# Editing a minibinder against a YgiT-type zinc finger protein

## The starting design

The starting design was a helical minibinder of 93 residues, directed at a YgiT-type zinc finger protein.

Target sequence: MSSEEKMKCIICNSENIVRKKVEEEIKKGRDVVFVPVETLVCQNCGERYYDRRTIQFLEGIEEKVKKEEVNLETVGKVLKVVGI

Starting binder sequence: MSLEDILDLALDTIVEVFNENGILLTREEMRKLEKAAKQVKAEITEEEFSEEEAIEIAEKVLSKFEDYTKDEEDIASFMEPVEEEVKARIKNA

Predicted complex (target, then binder):
Amino acid sequence: MSSEEKMKCIICNSENIVRKKVEEEIKKGRDVVFVPVETLVCQNCGERYYDRRTIQFLEGIEEKVKKEEVNLETVGKVLKVVGI
Amino acid sequence: MSLEDILDLALDTIVEVFNENGILLTREEMRKLEKAAKQVKAEITEEEFSEEEAIEIAEKVLSKFEDYTKDEEDIASFMEPVEEEVKARIKNA
């Protein structure tokens, strides 16, 4: 009994943990930038678990976003209710 | 041994030992670990290290990570075994 097949979610104790693609958030001022990554995800509660490679990748992308060294595509808008 | 090699070994060992004990690390926990390593790296100006100095560096990383995670019982309860394994792997490198 070892490795991923016996891992349990530390939040809800579920053994149903699956590696899947997710969208991670990075902030740039008022903008939210989504970065696709693979993580382990608890299918019961949704908690995400990461290895070093993925965190280092996210930190690298965050730096490039701050320096405007990556291409971004607008995927939606954030709107505010006014006049109420 | 270079500082980068020491930090890589320490961080890889920490994650491996937690995972071997059935403890997965969240994004925030992984960020705390990387933060600890960055802080230790920023405090050090030497480029080459003896075995004893390498062990001291790994202990500093673990101490900072422990401070960041002391309210997380699962992580806190495994800090001693992790420290022992990290020191052993550095000693054998």

All structures and binding changes described here were computed, and none was measured in the lab.

The binder met the target with its first two helices and the loop between them. On helix 1, Asp8 and Asp12 formed salt bridges with target Arg52, while Leu11 and Val15 lay against it. In the loop, Leu24 rested on target Met7 and Tyr49, and Leu25 made a backbone hydrogen bond with target Tyr50. On helix 2, Met30 nestled against target Tyr50, Arg52 and Ile55. Arg27, Arg31, Glu34 and Lys38 paired with target Glu24, Glu62, Arg52 and Glu59, respectively.

Each new design was made from, and compared with, the working design: the best so far, initially the starting sequence.

## Design 1: Asp12Gly, Leu24Phe and Leu25Tyr

This variant looked like a far worse binder than the working design in the prediction, and was set aside. It could not be placed reliably on the target, so its contacts were unknown. Glycine removed a salt-bridge partner of target Arg52 and may have loosened helix 1, but the loop edits beside target Met7, Tyr49 and Tyr50 could also have contributed.

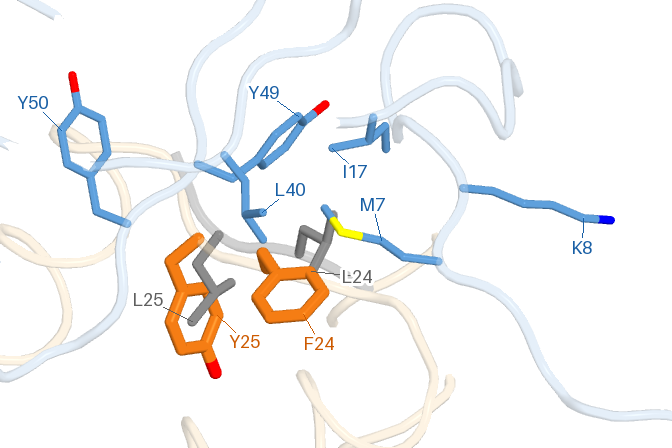
Leu24Phe and Leu25Tyr near target Met7, Tyr49 and Tyr50, with old side chains in gray, new ones in orange and target residues in blue. The close-ups each come from a single predicted structure, whose polar contacts are dashed; a bond that most other predictions lack is treated as absent in the text.

## Design 2: Lys38His

The Lys38His variant was expected to bind on par with the working design, which stayed unchanged. The shorter, mostly neutral histidine only grazed target Glu59, where lysine had formed a salt bridge. That ion pair apparently added little here.

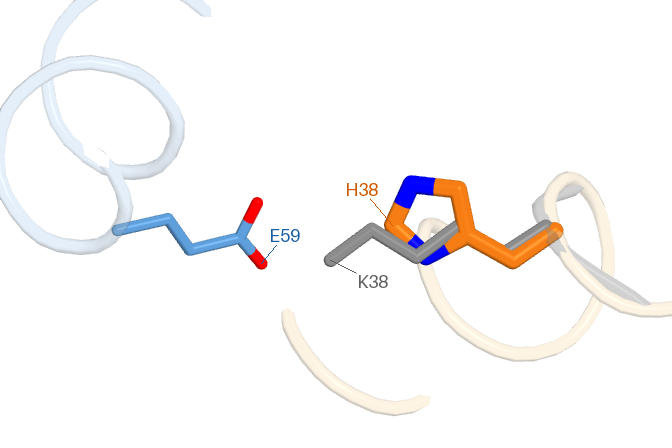
Lys38His beside target Glu59.

## Design 3: Asp12Leu, Ile23Val and Arg27Tyr

Relative to the working design, these edits gave a much poorer predicted binder and were dropped. No dependable binding geometry emerged. Ile23 had hardly reached target Ile10, whereas Asp12 and Arg27 had paired with target Arg52 and Glu24. Losing those charges was the likelier cause.

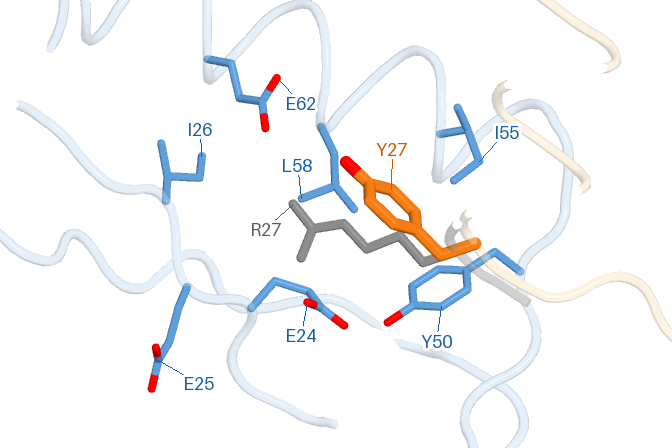
Arg27Tyr among target Glu24, Glu25, Tyr50 and Ile55.

## Design 4: Asn21His and Pro81Glu

The variant was modelled as a better binder and became the working design. His21 brushed target Glu5, where asparagine had made no lasting contact, and binder Glu34 came to lie against target Glu59. Position 81 stayed out of the interface, so the contacts explained little. Removing proline may have steadied helix 4, but neither edit was tried alone.

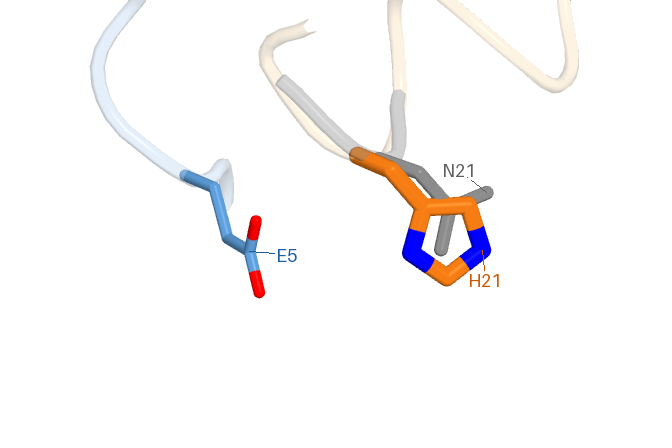
Asn21His beside target Glu5.

## Design 5: Val15Leu, Glu34Ala and Lys38Arg

Much weaker binding was predicted for this variant, and it was discarded. Its position on the target was uncertain. Val15 and Glu34 had both engaged target Arg52, so leucine may have crowded that spot while alanine left a gap. Arg38 at least preserved the charge that had faced target Glu59.

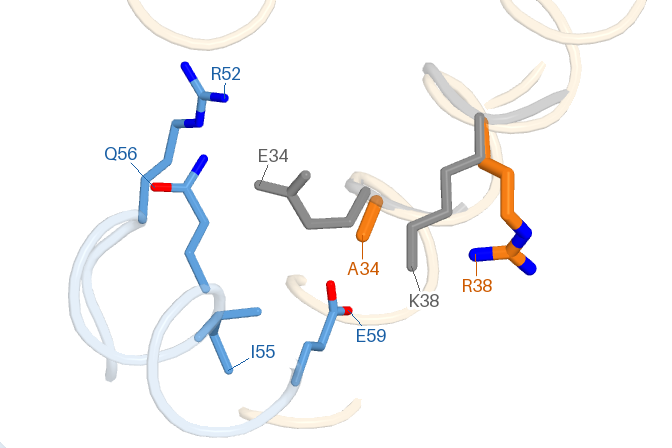
Glu34Ala and Lys38Arg laid onto the earlier design's pose, near target Arg52, Ile55, Gln56 and Glu59.

## Design 6: Leu11Ile, Gly22Ala and Arg27Val

Compared with the working design, this trio made a far poorer binder in the model and was not kept. No trustworthy complex was obtained. Valine could not replace Arg27's salt bridge with target Glu24 or its hydrogen bond to the backbone of target Glu25. Isoleucine also changed the shape presented to target Arg52, and alanine may have strained the loop beside target Glu5 through Lys8.

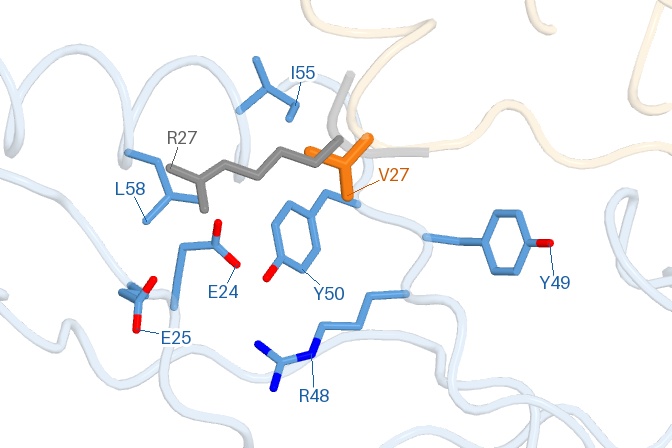
Arg27Val near target Glu24, Glu25, Tyr50 and Ile55.

## Design 7: Met30Gln and Glu34Asp

This variant looked far worse than the working design in the prediction and was rejected. Its placement was unresolved. Met30 had fitted against target Tyr50, Asp51, Arg52 and Ile55, where a polar amide would probably be harder to bury. Aspartate shortened the side chain that had reached target Arg52, while keeping a negative charge near target Glu59.

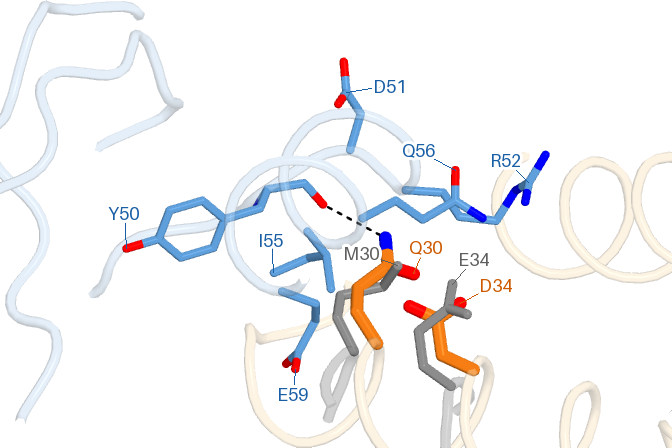
Met30Gln and Glu34Asp near target Tyr50, Arg52, Ile55 and Glu59.

## Design 8: Glu20Ala

The Glu20Ala variant was expected to bind about as well as the working design, so Glu20 stayed. Both residues merely skimmed target Glu5, suggesting that this side chain mattered little. Binder Arg31 regained its salt bridge with target Glu62, without evident benefit.

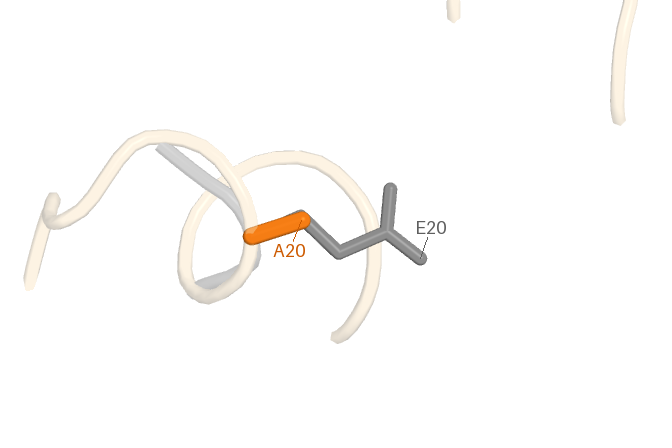
Glu20Ala, with no target residue close enough to be drawn.

## Design 9: Asp8Glu

Relative to the working design, Asp8Glu made a poorer predicted binder, and aspartate was retained. Glutamate kept the salt bridge with target Arg52 but lost the accompanying backbone hydrogen bond. With the charge unchanged, the extra methylene presumably disturbed the local geometry.

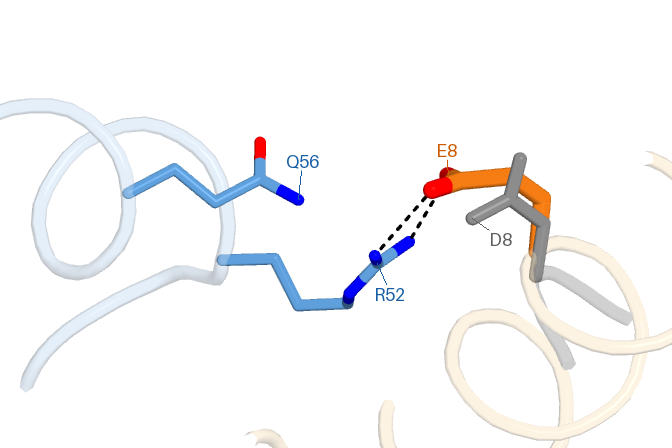
Asp8Glu beside target Arg52 and Gln56.

## Design 10: Leu25Phe

The Leu25Phe variant looked like a better binder in the model and became the working design. The backbone hydrogen bond with target Tyr50 persisted, and the ring made no new target contact. Elsewhere, binder Leu33 settled against target Arg52, while Asn19 and Glu34 drew away from target Met7 and Glu59, respectively. Phenylalanine may have helped indirectly by bracing the loop.

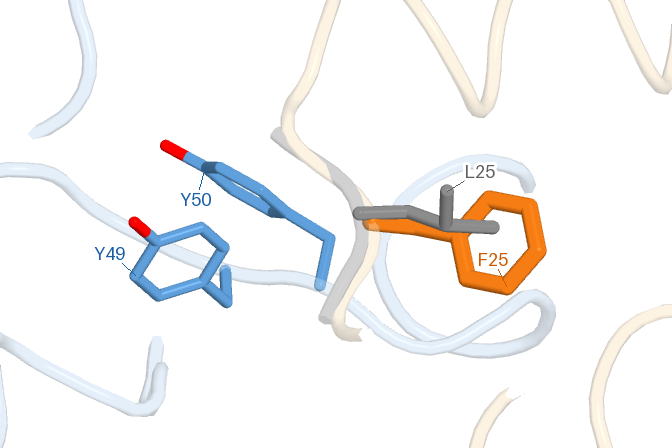
Leu25Phe beside target Tyr49 and Tyr50.

## Design 11: Leu11Asn, Glu20Arg and Met30Phe

This variant was predicted to bind much more weakly and was dropped. Phe30 kept methionine's partners and Arg20 stayed peripheral, but Asn11 scarcely reached target Arg52. Binder Asp12 closed in on that arginine as Leu33 left it, and Lys38 lost target Glu59. Weaker nonpolar support for target Arg52 was a plausible cause, though the bulkier Phe30 could have shared the blame.

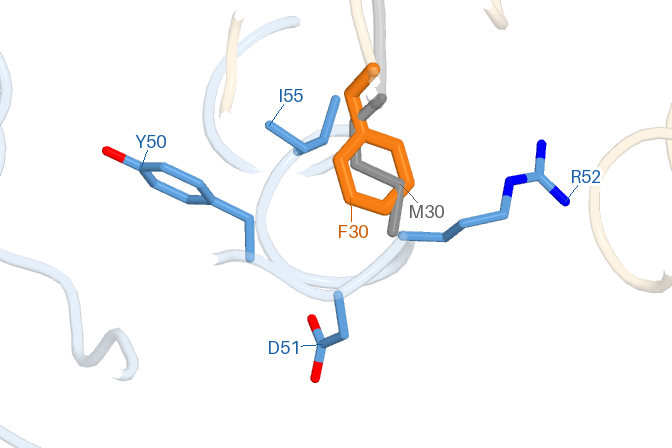
Met30Phe among target Tyr50, Asp51, Arg52 and Ile55.

## Design 12: Leu24Phe, Thr26His and Glu29Arg

Against the working design, these edits yielded a far poorer predicted binder and were not adopted. Phe24 kept target Met7 and Tyr49 but traded Ile17 for Leu40. His26 added target Ile10 to its existing partners, target Glu47 and Tyr49, while position 29 stayed marginal. The contacts did not explain so large a loss, though the rigid rings may have fitted awkwardly.

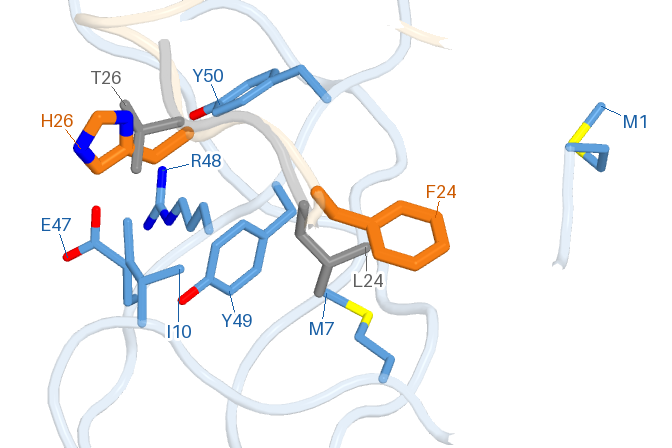
Leu24Phe and Thr26His near target Met7, Ile10, Glu47 and Tyr49.

## Design 13: Gly22Trp, Leu24Phe and Leu33Tyr

The variant looked like a worse binder in the prediction, and the working design stood. Trp22 spread over target Glu5, Lys6 and Met7, hydrogen bonding to the Glu5 backbone, and Phe24 again exchanged target Ile17 for Leu40. Tyr33 and binder Val15 lost touch with target Arg52, and Lys38 with target Glu59. New salt bridges from binder Asp12 and Arg31 to target Arg53 and Glu62 apparently could not offset the shifted fit.

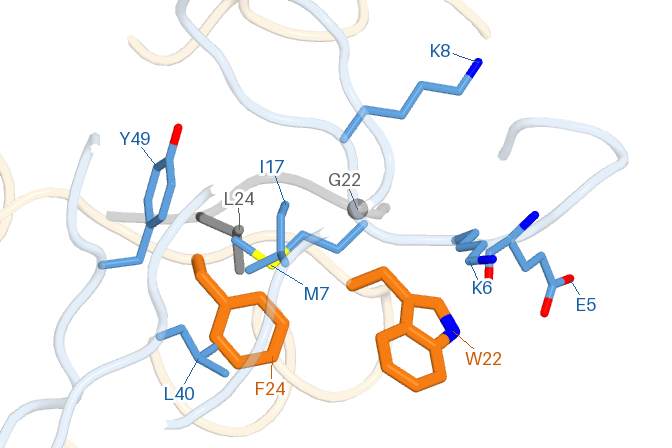
Leu24Phe and Gly22Trp near target Glu5, Lys6, Met7, Leu40 and Tyr49.

## Design 14: Glu20Ala, Phe25Pro and Lys38Glu

Far weaker binding was expected of this variant, which was discarded. It had no well-defined place on the target. Glu20Ala alone had been neutral earlier, pointing to the other edits. Proline lacks an amide hydrogen and could have disrupted the backbone pairing with target Tyr50, while Glu38 would probably repel target Glu59.

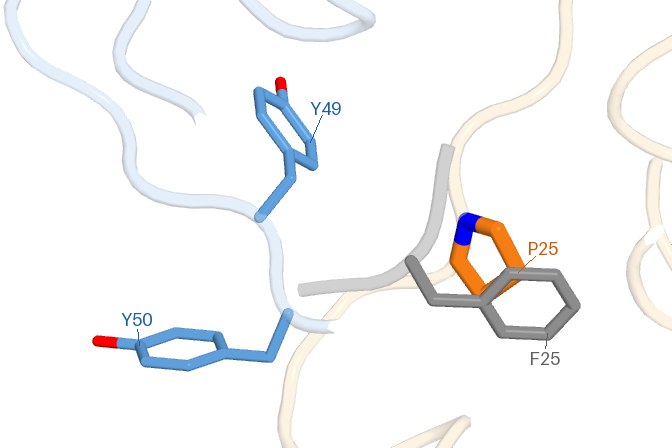
Phe25Pro beside target Tyr49 and Tyr50.

## Design 15: Phe25Leu, Leu33Asp and Lys38Arg

Relative to the working design, these edits made a much poorer binder in the model and were set aside. Arg38 kept the salt bridge with target Glu59, but Leu25 lost the hydrogen bond with target Tyr50 and Asp33 left target Arg52. Binder Thr26 and Arg27 also let go of target Tyr49 and the target Glu25 backbone. The loop seemed to have slipped, despite Asn19 and Arg31 recovering target Met7 and Glu62.

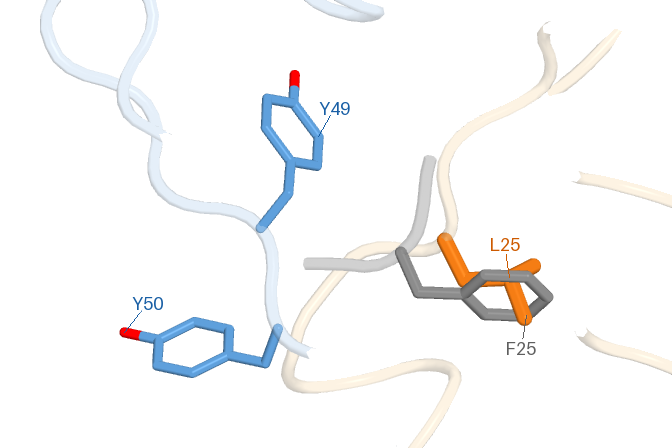
Phe25Leu beside target Tyr49 and Tyr50.

## Design 16: His21Ile and Phe25Leu

This variant was modelled as a far worse binder and was rejected. Leu25 kept the backbone bond with target Tyr50, but Ile21 lost the light touch on target Glu5. Binder Leu33 left target Arg52, and Asp74 met target Ile10. These modest changes hardly explained the drop, although it agreed with the earlier preference for phenylalanine at position 25.

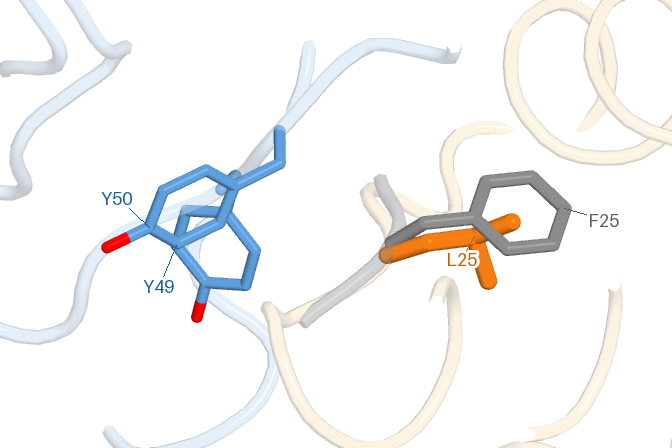
Phe25Leu near target Tyr49 and Tyr50.

## Design 17: Leu11Trp and Glu20Thr

The variant was predicted to bind much more weakly than the working design and was not kept. Thr20 lost only faint contacts with the target's N-terminal loop. Trp11 still lay against target Arg52, and binder Asp8 moved closer, but Val15, Leu33 and Glu34 all lost that arginine. The large indole probably displaced its neighbors' contacts.

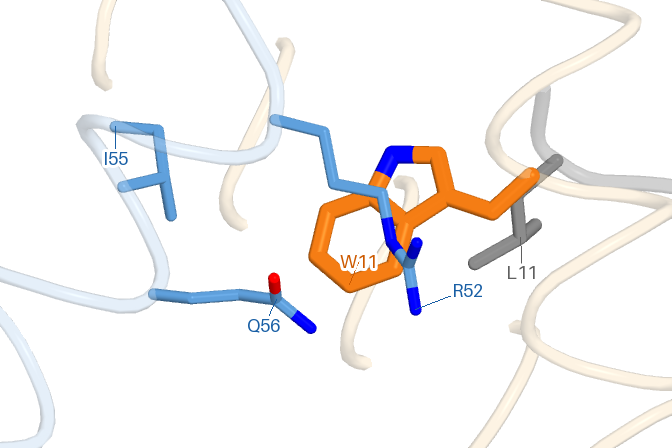
Leu11Trp beside target Arg52, Ile55 and Gln56.

## Design 18: Leu24Met, Arg27Lys and Glu34Arg

Relative to the working design, these edits made a better predicted binder, and all were carried forward. Flexible Met24 reached target Leu40 while keeping Met7, Ile17 and Tyr49. Lys27 retained the salt bridge with target Glu24 and contact with Tyr50, gaining Ile55 but losing the bond to the Glu25 backbone.

Arg34 gave up the salt bridge with target Arg52. Instead it lay along target Ile55, hydrogen bonded to Gln56 and paired with Glu59, whose charge had matched the old glutamate's. Binder Val15 and Leu33 left target Arg52 as Asp8 drew closer, with Val15 moving to target Asp51 and Asn19 returning to target Met7. The charge reversal was an appealing explanation, but no edit was isolated.

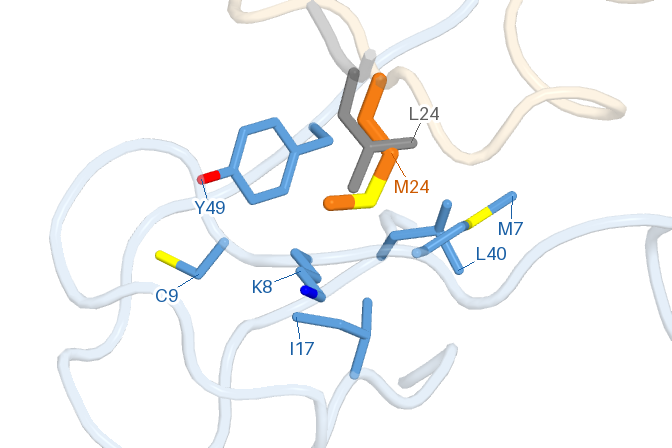
Leu24Met among target Met7, Ile17, Leu40 and Tyr49.

## Design 19: Glu4Asp and Leu11Gly

This variant looked like a far worse binder in the prediction and was dropped. Asp4 lost only a glancing contact with target Gln56, whereas Gly11 gave up nearly all contact with target Arg52. Binder Asp8 loosened there too and Val15 left target Asp51, although Leu33 returned to the arginine. Glycine probably left a cavity and softened helix 1.

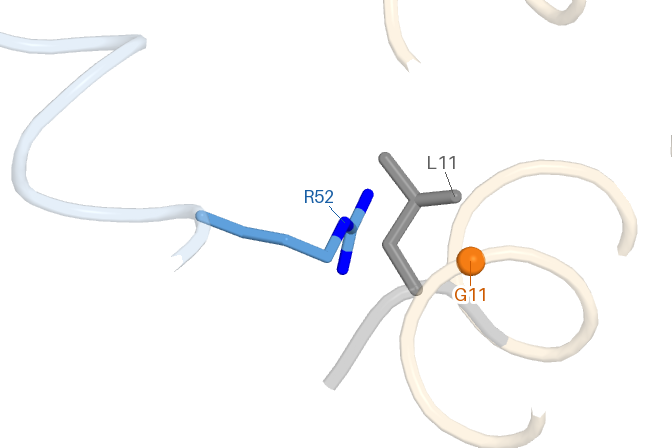
Leu11Gly beside target Arg52.

## The final design

Design 18 was the best overall, combining Asn21His, Leu24Met, Leu25Phe, Arg27Lys, Glu34Arg and Pro81Glu. It was predicted to bind far better than the starting design, with a confidently modelled interface.

Final binder sequence: MSLEDILDLALDTIVEVFNEHGIMFTKEEMRKLRKAAKQVKAEITEEEFSEEEAIEIAEKVLSKFEDYTKDEEDIASFMEEVEEEVKARIKNA

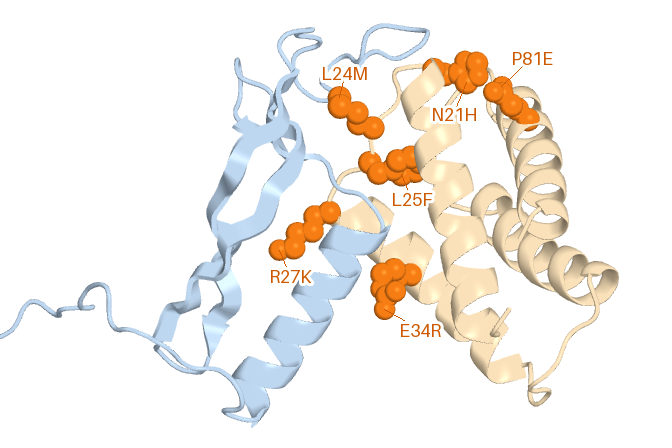
The final complex, with the target in pale blue, the binder in pale orange and side chains that differ from the start as orange spheres.

## What this target wants from a binder

The predictions favored a close fit around target Arg52, with acidic Asp8 and Asp12 for its charge and Leu11 and Met30 for its nonpolar stem. Even glutamate at position 8 was worse. Every design that replaced Asp12, Leu11 or Met30 fared far worse, though always with other edits present.

In the binder's loop, they favored flexible, hydrophobic Met24 against target Met7, Ile17, Leu40 and Tyr49, and Phe25 with its backbone paired to target Tyr50. Along helix 2, they favored long, positive side chains: Lys27, Arg31 and Arg34 facing target Glu24, Glu62 and Glu59, respectively. Positions 20 and 38 tolerated alanine and histidine, respectively. His21 and Glu81 helped as a pair, for unclear reasons.

The changes to avoid, judging mostly from combined edits, were resizing Leu11, removing the charge at 12 or 27, shortening the side chain at 34, and placing phenylalanine at 24, proline at 25 or an acid at 38. Extra contacts from bulky rings did not ensure better predicted binding.